Student: The target is a carboxymuconolactone decarboxylase-like domain-containing protein from Pseudomonadota.

Target sequence: MSFESDEKRLKKGTEILKKLNFLHKAEGSFSTDFRSHTIETLFGTVWTRPGLEIQERSMITLAGLIALNRENELRLHFRGARNLGLSKEKIEEIIFHLAHYAGWPNAVTSGKVLEEVWKEMDDEENSEG

Starting minibinder: GLSPKALDDLRRELAEGIRKGYPRTQAVVNFLADYMKEVGRLPDDDEWATILRVAREAYAAAEAAQ

Here is the predicted structure of the unmutated complex.
Amino acid sequence: MSFESDEKRLKKGTEILKKLNFLHKAEGSFSTDFRSHTIETLFGTVWTRPGLEIQERSMITLAGLIALNRENELRLHFRGARNLGLSKEKIEEIIFHLAHYAGWPNAVTSGKVLEEVWKEMDDEENSEG
Amino acid sequence: GLSPKALDDLRRELAEGIRKGYPRTQAVVNFLADYMKEVGRLPDDDEWATILRVAREAYAAAEAAQ
Repeated sequence: MSFESDEKRLKKGTEILKKLNFLHKAEGSFSTDFRSHTIETLFGTVWTRPGLEIQERSMITLAGLIALNRENELRLHFRGARNLGLSKEKIEEIIFHLAHYAGWPNAVTSGKVLEEVWKEMDDEENSEG
Repeated sequence: GLSPKALDDLRRELAEGIRKGYPRTQAVVNFLADYMKEVGRLPDDDEWATILRVAREAYAAAEAAQ
């Protein structure tokens, strides 16, 4: 019986979501079931393991998404990385490095997404003061 | 502890989750998204205990009523 374990995972996953600024309301039956599972397992048990720092986990996540050309998830995780304190310069180095291992078109696309996300976040911060 | 407003918001979100067929944990997360916007922090341990207890009671009552 894992009811208490599930609640611990939910609390821990929610803490990670807060740090990434990913805590959002969800709609739809598939989305809510899948997201609930993701929060408790991925964020609650994987992102919380002590063997890597949270910024290191974010960088590994970015690397996988860049290599797989996952633009939607990249937008989310570029925001998460910035919220964790990773600099644009460091992320650009990650993209540059991966051009040589994961493919130049993926690096070009990722760079464009990074520029868009950074501008959006800059605009949000300026309009909020 | 949860303010009276936050507790009312929690109960309303749980009722909506039950009506829409959401898992209990997702109804809690949906409440927390609003809570975070309004309060600016996650619940402390005592507030969490209240949230989880109220959610369990609401979903158990709904299941018993079917």

Tutor: Every structure and effect on binding we discuss comes from computation, with none measured in an experiment.

Student: What does E13Y/N30I/D34Q do, in the binder's first two helices?

Tutor: Predicted affinity is far lower. Binder Glu13 and Asp34 originally form salt bridges with target Lys25, while binder Asn30 hydrogen-bonds to the target's Ala26 backbone. The variant cannot be placed reliably, perhaps because it strips away the polar partners of this loop.

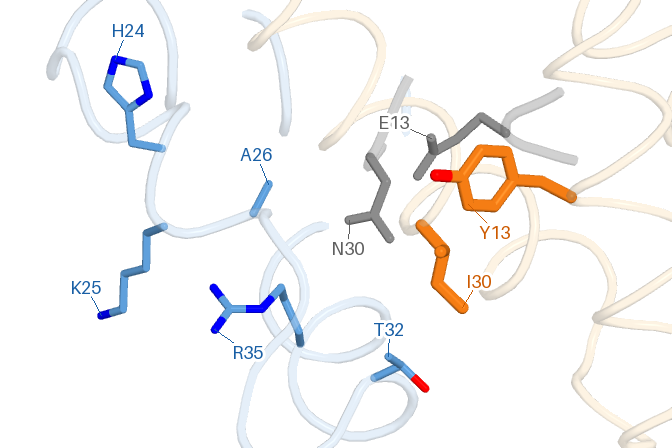
N30I and E13Y near target Lys25 and Ala26, with old side chains gray, new ones orange and target residues blue. The close-ups each come from a single predicted structure, whose polar contacts are dashed; the text follows the consensus of the predictions, so the two can differ.

Student: And W48H, in helix 3?

Tutor: It is expected to hurt. Tryptophan covers target Leu10, Lys11 and Thr14, whereas histidine keeps only Lys11. The smaller, more polar ring probably buries too little of that helix.

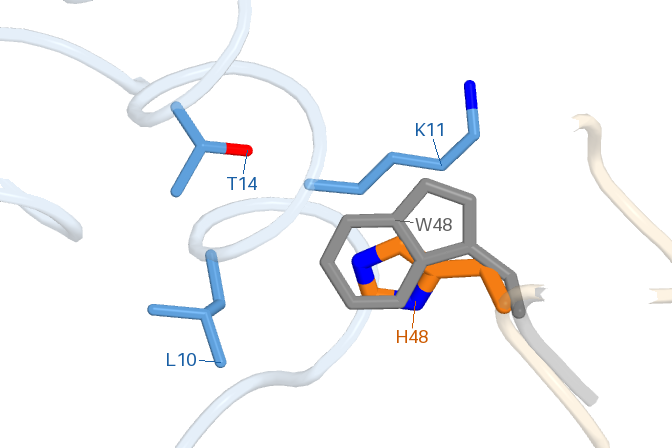
W48H beside target Leu10, Lys11 and Thr14.

Student: What about P23H/T25N/Q26N, where a loop enters helix 2?

Tutor: Predicted affinity is higher, and this becomes the working design. Binder Asn25 stays against target Leu10 but hydrogen-bonds to Glu40 instead of Ser36. Binder Asn26 keeps target Thr32 and adds a backbone hydrogen bond with Arg35, which binder Asn30 now also engages. Binder His23 only grazes target Asp33, where proline rested. The new hydrogen bonds may explain the gain.

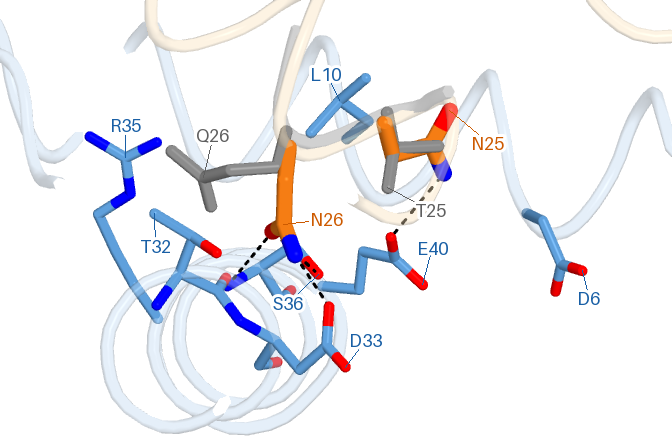
Q26N and T25N near target Leu10, Thr32, Arg35 and Glu40.

Student: How does L32R/A33L fare, in helix 2?

Tutor: It is expected to reduce affinity sharply, and no dependable complex emerges. Binder Leu32 only brushes the target, but Ala33 sits against target Leu23, His24 and Lys25. Leucine may crowd that spot, or arginine may disturb the binder's own packing.

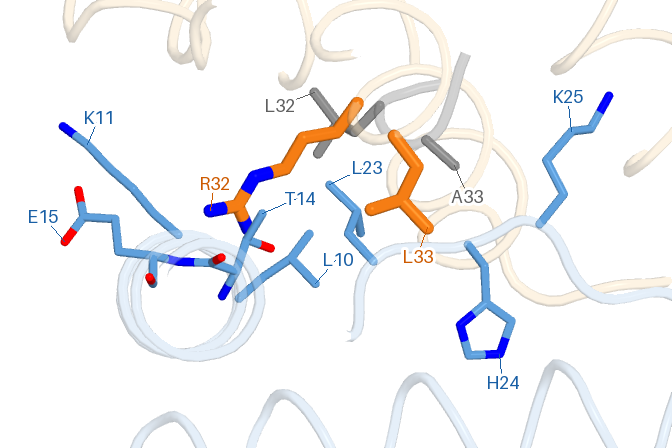
A33L and L32R, laid onto the earlier design's pose, near target Thr14, Leu23, His24 and Lys25.

Student: Suppose we take E13R/Y22F/R56I, in helix 1, the following loop and helix 3.

Tutor: Predicted affinity is much lower. The binder loses its salt bridges from Glu13 to target Lys25 and from Arg56 to target Glu7. Phe22 still meets target Thr32 but lacks the hydroxyl to bond with the Gly28 backbone. Any of these losses could contribute.

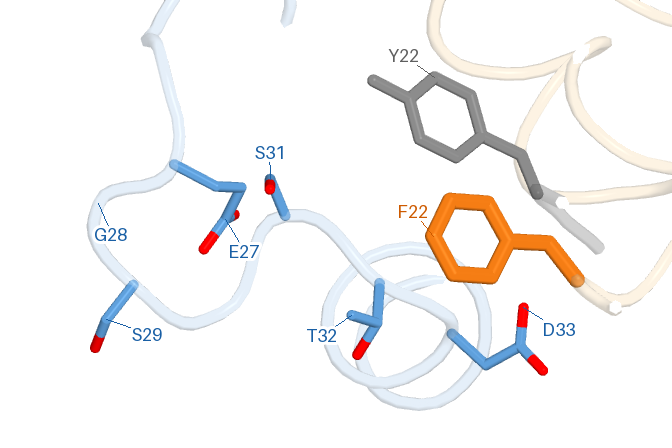
Y22F beside target Gly28 and Thr32.

Student: What happens with K20Y/Y22M/R24Y, around that loop?

Tutor: This is expected to hurt. Binder Met22 also keeps target Thr32 while losing the Gly28 bond. Binder Tyr24 trades arginine's contact with target Phe3 for a hydrogen bond to Glu7, and Tyr20 loses lysine's faint contact with target Glu27. The missing bond at binder position 22 is again a suspect.

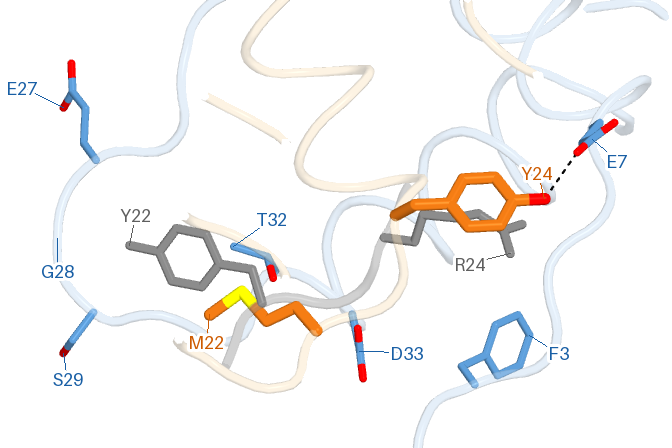
Y22M and R24Y near target Phe3, Glu7, Gly28 and Thr32.

Student: And A33D/L52K, in helices 2 and 3?

Tutor: Predicted affinity is far lower. Binder Asp33 keeps target His24 and Lys25 but loses Leu23, while binder Lys52 lies against target Glu7 as leucine does. Both put charge where a nonpolar side chain sat, which may cost more in shed water than it repays.

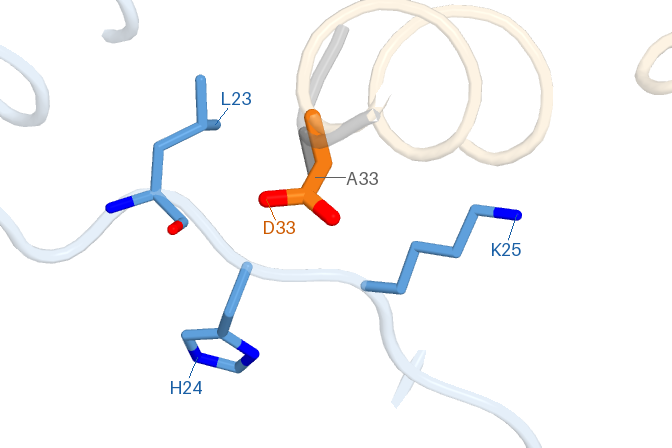
A33D beside target Leu23, His24 and Lys25.

Student: What about Y22L/L32R, in the loop and helix 2?

Tutor: It is expected to hurt badly, and the binder's position becomes uncertain. Leucine cannot make tyrosine's hydrogen bond to target Gly28. Binder Arg32 also features in our earlier unplaceable variant, so either replacement could be responsible.

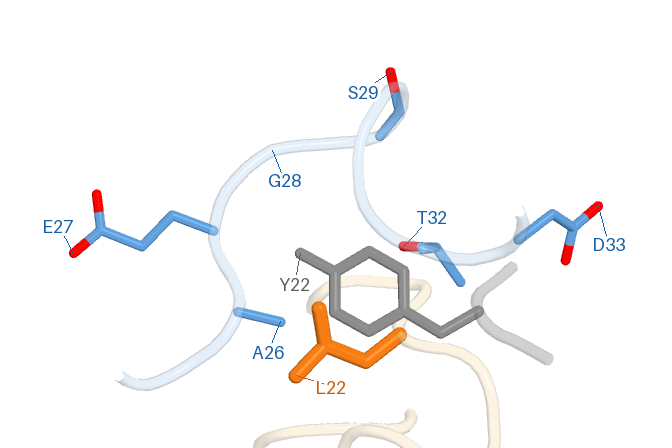
Y22L near target Gly28 and Thr32.

Student: How does L52F do, in helix 3?

Tutor: It is expected to enhance affinity, and it joins the working design. Leucine meets only target Glu7, while phenylalanine also reaches Leu10 and Lys11. Its broad ring probably covers the helix better, even though binder Trp48 gives up target Leu10. Binder Asn25 also gains a hydrogen bond to target Asp6.

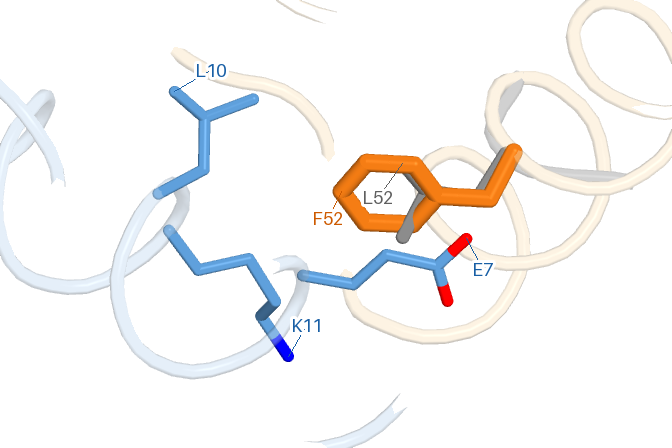
L52F beside target Glu7, Leu10 and Lys11.

Student: Then N30D/D45Y, in helices 2 and 3?

Tutor: Predicted affinity is much lower, with no trustworthy docking. Binder Asn30 bonds to target Arg35 and the Ala26 backbone, and aspartate lacks its hydrogen-bond donor. Tyrosine cannot replace the salt bridge from binder Asp45 to target Lys11. Either loss might matter.

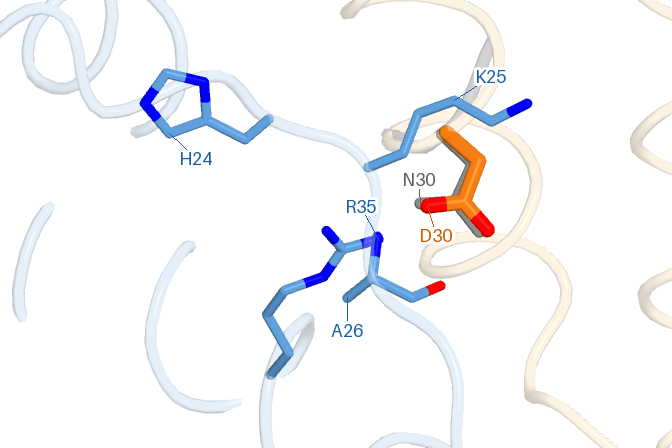
N30D, laid onto the earlier design's pose, near target Ala26 and Arg35.

Student: What does A33G/D45E/F52Y do in those same helices?

Tutor: It is expected to reduce affinity. Binder Gly33 hardly reaches the target loop that alanine rests against, though Glu45 preserves the bridge to target Lys11. Binder Tyr52 bonds to target Asp6 but leaves Leu10 and Lys11. Salt bridges from binder Asp34 and Arg56 disappear too, so the cost may be shared.

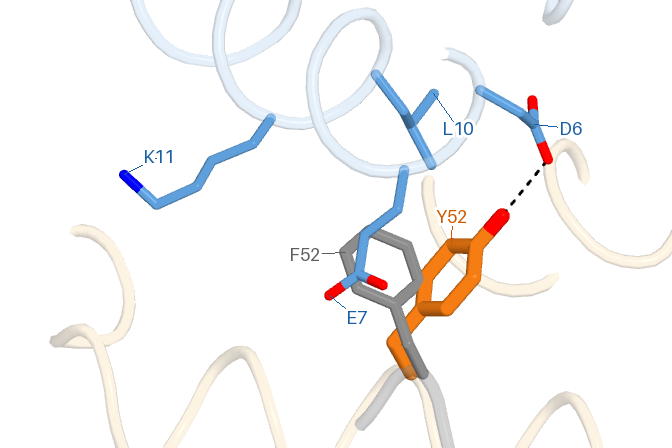
F52Y near target Asp6, Glu7, Leu10 and Lys11.

Student: And M36A, late in helix 2?

Tutor: Predicted affinity is essentially unchanged, and the working design keeps methionine. It lies against target Lys18 and Leu23, while alanine only skims Leu23. That packing apparently adds little.

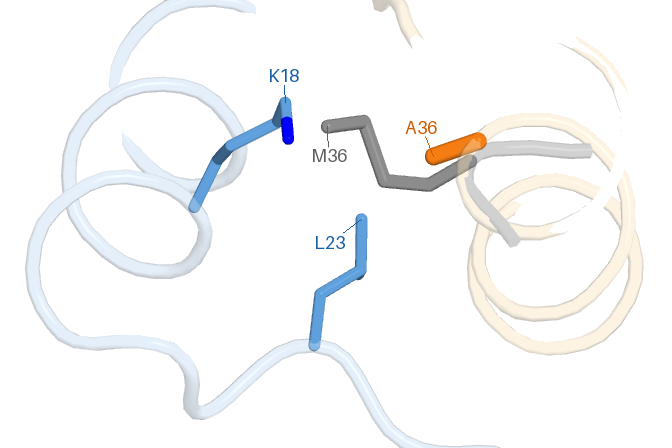
M36A beside target Lys18 and Leu23.

Student: How about N25T/L32M, also in helix 2?

Tutor: The pair is expected to hurt. Binder Thr25 keeps target Leu10 but loses asparagine's hydrogen bonds to Asp6 and Glu40. Binder Met32 stays as marginal a contact as leucine, which makes position 25 the likelier cause.

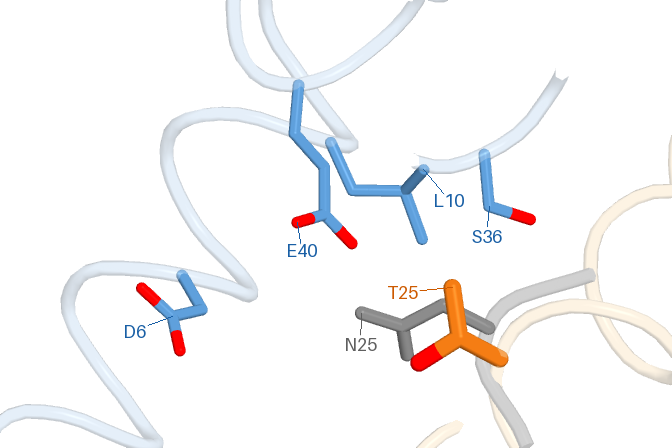
N25T near target Asp6, Leu10 and Glu40.

Student: And K20N/N26W, in helices 1 and 2?

Tutor: Predicted affinity is lower. Binder Lys20's salt bridge to target Glu27 goes. Binder Trp26 meets target Thr32 and the Ser31 backbone but loses asparagine's bonds to Arg35. Its bulk may displace neighbors, since binder Tyr22 and Asn25 also lose hydrogen bonds.

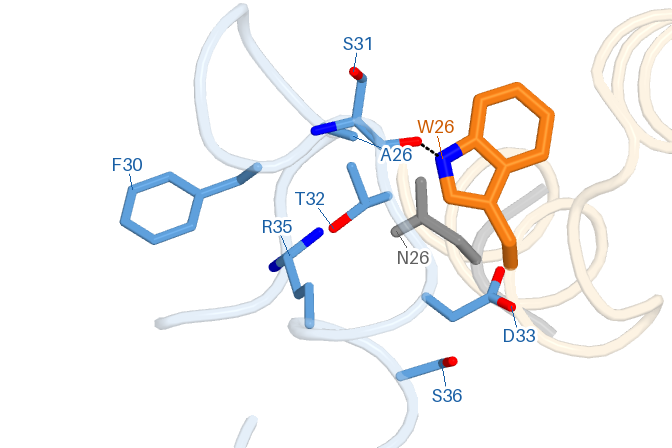
N26W near target Ser31, Thr32 and Arg35.

Student: What comes of M36N/K37D, late in helix 2?

Tutor: It is expected to help, and both replacements enter the working design. Binder Asn36 keeps target Leu23 and hydrogen-bonds to Lys18, where methionine merely rests. Binder position 37 makes no lasting contact before or after, though aspartate might suit the lysine-rich target surface nearby. Their contributions cannot be separated.

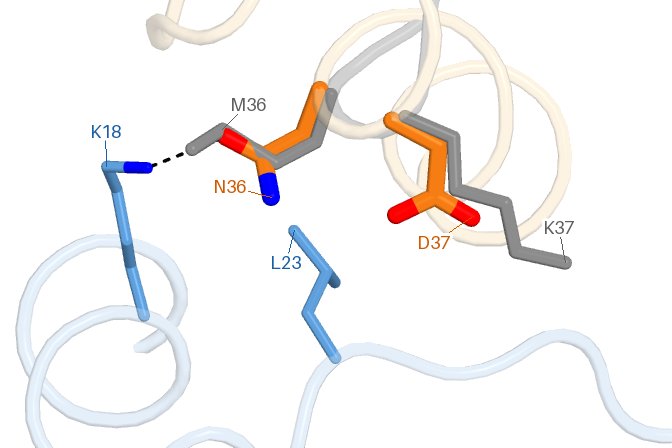
M36N and K37D near target Lys18 and Leu23.

Student: What about R24K/N25T/N26Q, at the start of helix 2?

Tutor: Predicted affinity is lower. Binder Lys24 loses arginine's salt bridges to target Asp6 and Glu7. Binder Thr25 bonds to target Glu40 but not Asp6, and Gln26 leaves target Arg35 for Ser36. Even similar side chains seem to miss this network's geometry.

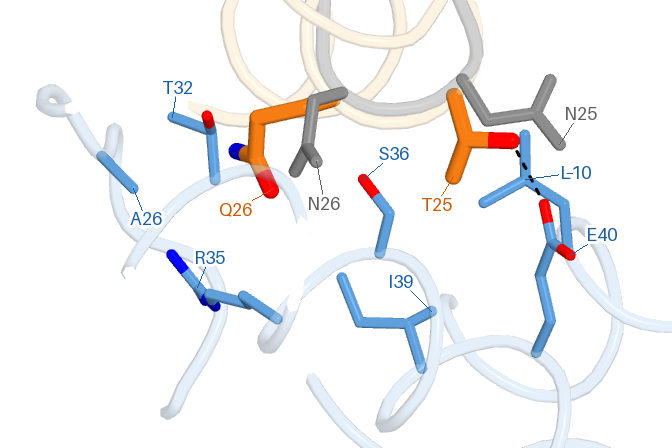
N26Q and N25T near target Thr32, Arg35, Ser36 and Glu40.

Student: And A33E/F52Y, in helices 2 and 3?

Tutor: This is expected to reduce affinity greatly. Binder Glu33 keeps alanine's contacts but presses a larger, charged group against target Leu23, His24 and Lys25. Binder Tyr52 again bonds to target Asp6, while binder Arg24 and Arg56 lose their bridges to target Glu7. Either replacement could be costly.

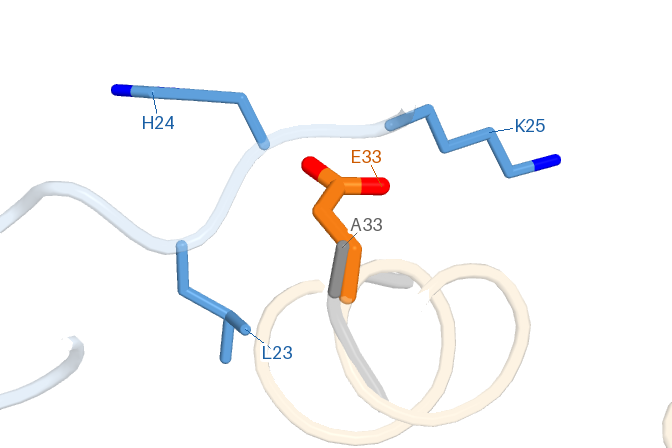
A33E beside target Leu23, His24 and Lys25.

Student: How does N26Y/L32Y/L42G fare, in helix 2 and the loop after it?

Tutor: Predicted affinity is far lower. Binder Tyr26 loses the bonds to target Arg35, and Gly42 gives up leucine's contacts with target Thr14, Glu15 and Lys18. Binder Tyr32 settles against target Thr14, Lys18 and Leu23, apparently without compensating.

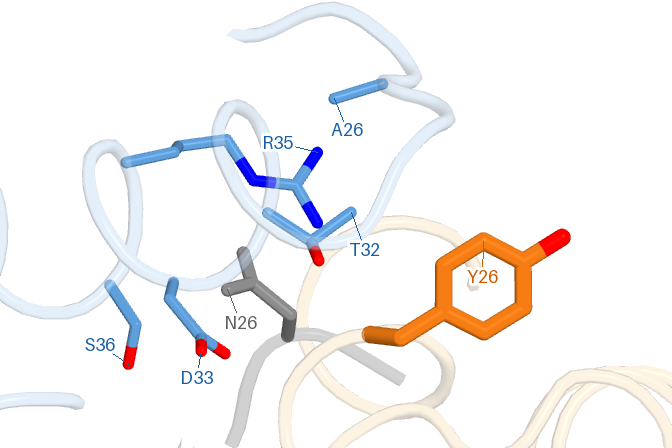
N26Y near target Thr32 and Arg35.

Student: And N25T alone, in helix 2?

Tutor: It is expected to hurt. Threonine keeps target Leu10 and the Glu40 bond and adds contact with Ser36, but loses Asp6. Binder Arg24 also loses target Glu7, and binder Val29 loses target Leu10. Asparagine's amide seems better placed to span the target's acidic residues.

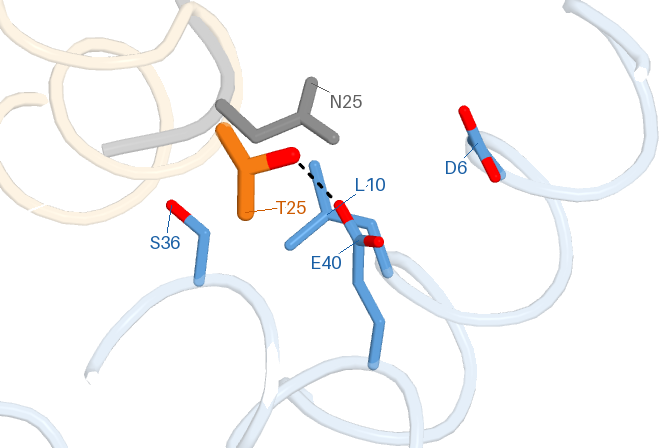
N25T near target Asp6, Leu10, Ser36 and Glu40.

Student: Which design comes out best?

Tutor: The one carrying P23H/T25N/Q26N/M36N/K37D/L52F. Its predicted affinity is far higher than the starting design's, and its interface is modelled with confidence.

Final sequence: GLSPKALDDLRRELAEGIRKGYHRNNAVVNFLADYNDEVGRLPDDDEWATIFRVAREAYAAAEAAQ

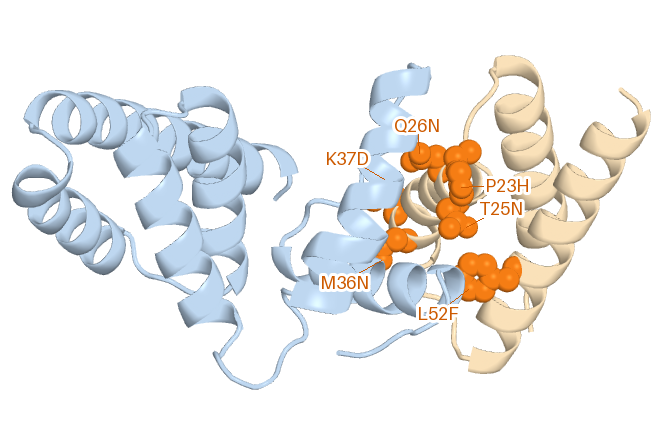
The final complex, with the target pale blue, the binder pale orange and side chains that differ from the start as orange spheres.

Student: So what does this target want from a binder?

Tutor: The predictions favor large hydrophobic rings at binder Trp48 and Phe52, covering the target helix from Glu7 to Thr14. They also favor binder Asn25 between target Asp6 and Glu40. Single replacements support these three choices.

The remaining evidence comes mostly from combined replacements. It favors binder Asn26 and Asn30 at target Arg35, Tyr22 at the target's Gly28 backbone, small nonpolar Ala33 against the target's Leu23 to Lys25 loop, and Leu42 against target Thr14, Glu15 and Lys18. Charges should be complementary, with binder Glu13 and Asp34 facing target Lys25, binder Asp45 facing target Lys11, and binder Arg24 and Arg56 facing target Glu7. Binder position 36 needs little bulk, and Asn36 with Asp37 is favored.

On the binder, the predictions argue against histidine at 48 and threonine at 25. More tentatively, they suggest avoiding aromatic rings at 26, arginine at 32, bulk or charge at 33, polar groups at 52, and loss of the hydroxyl at 22.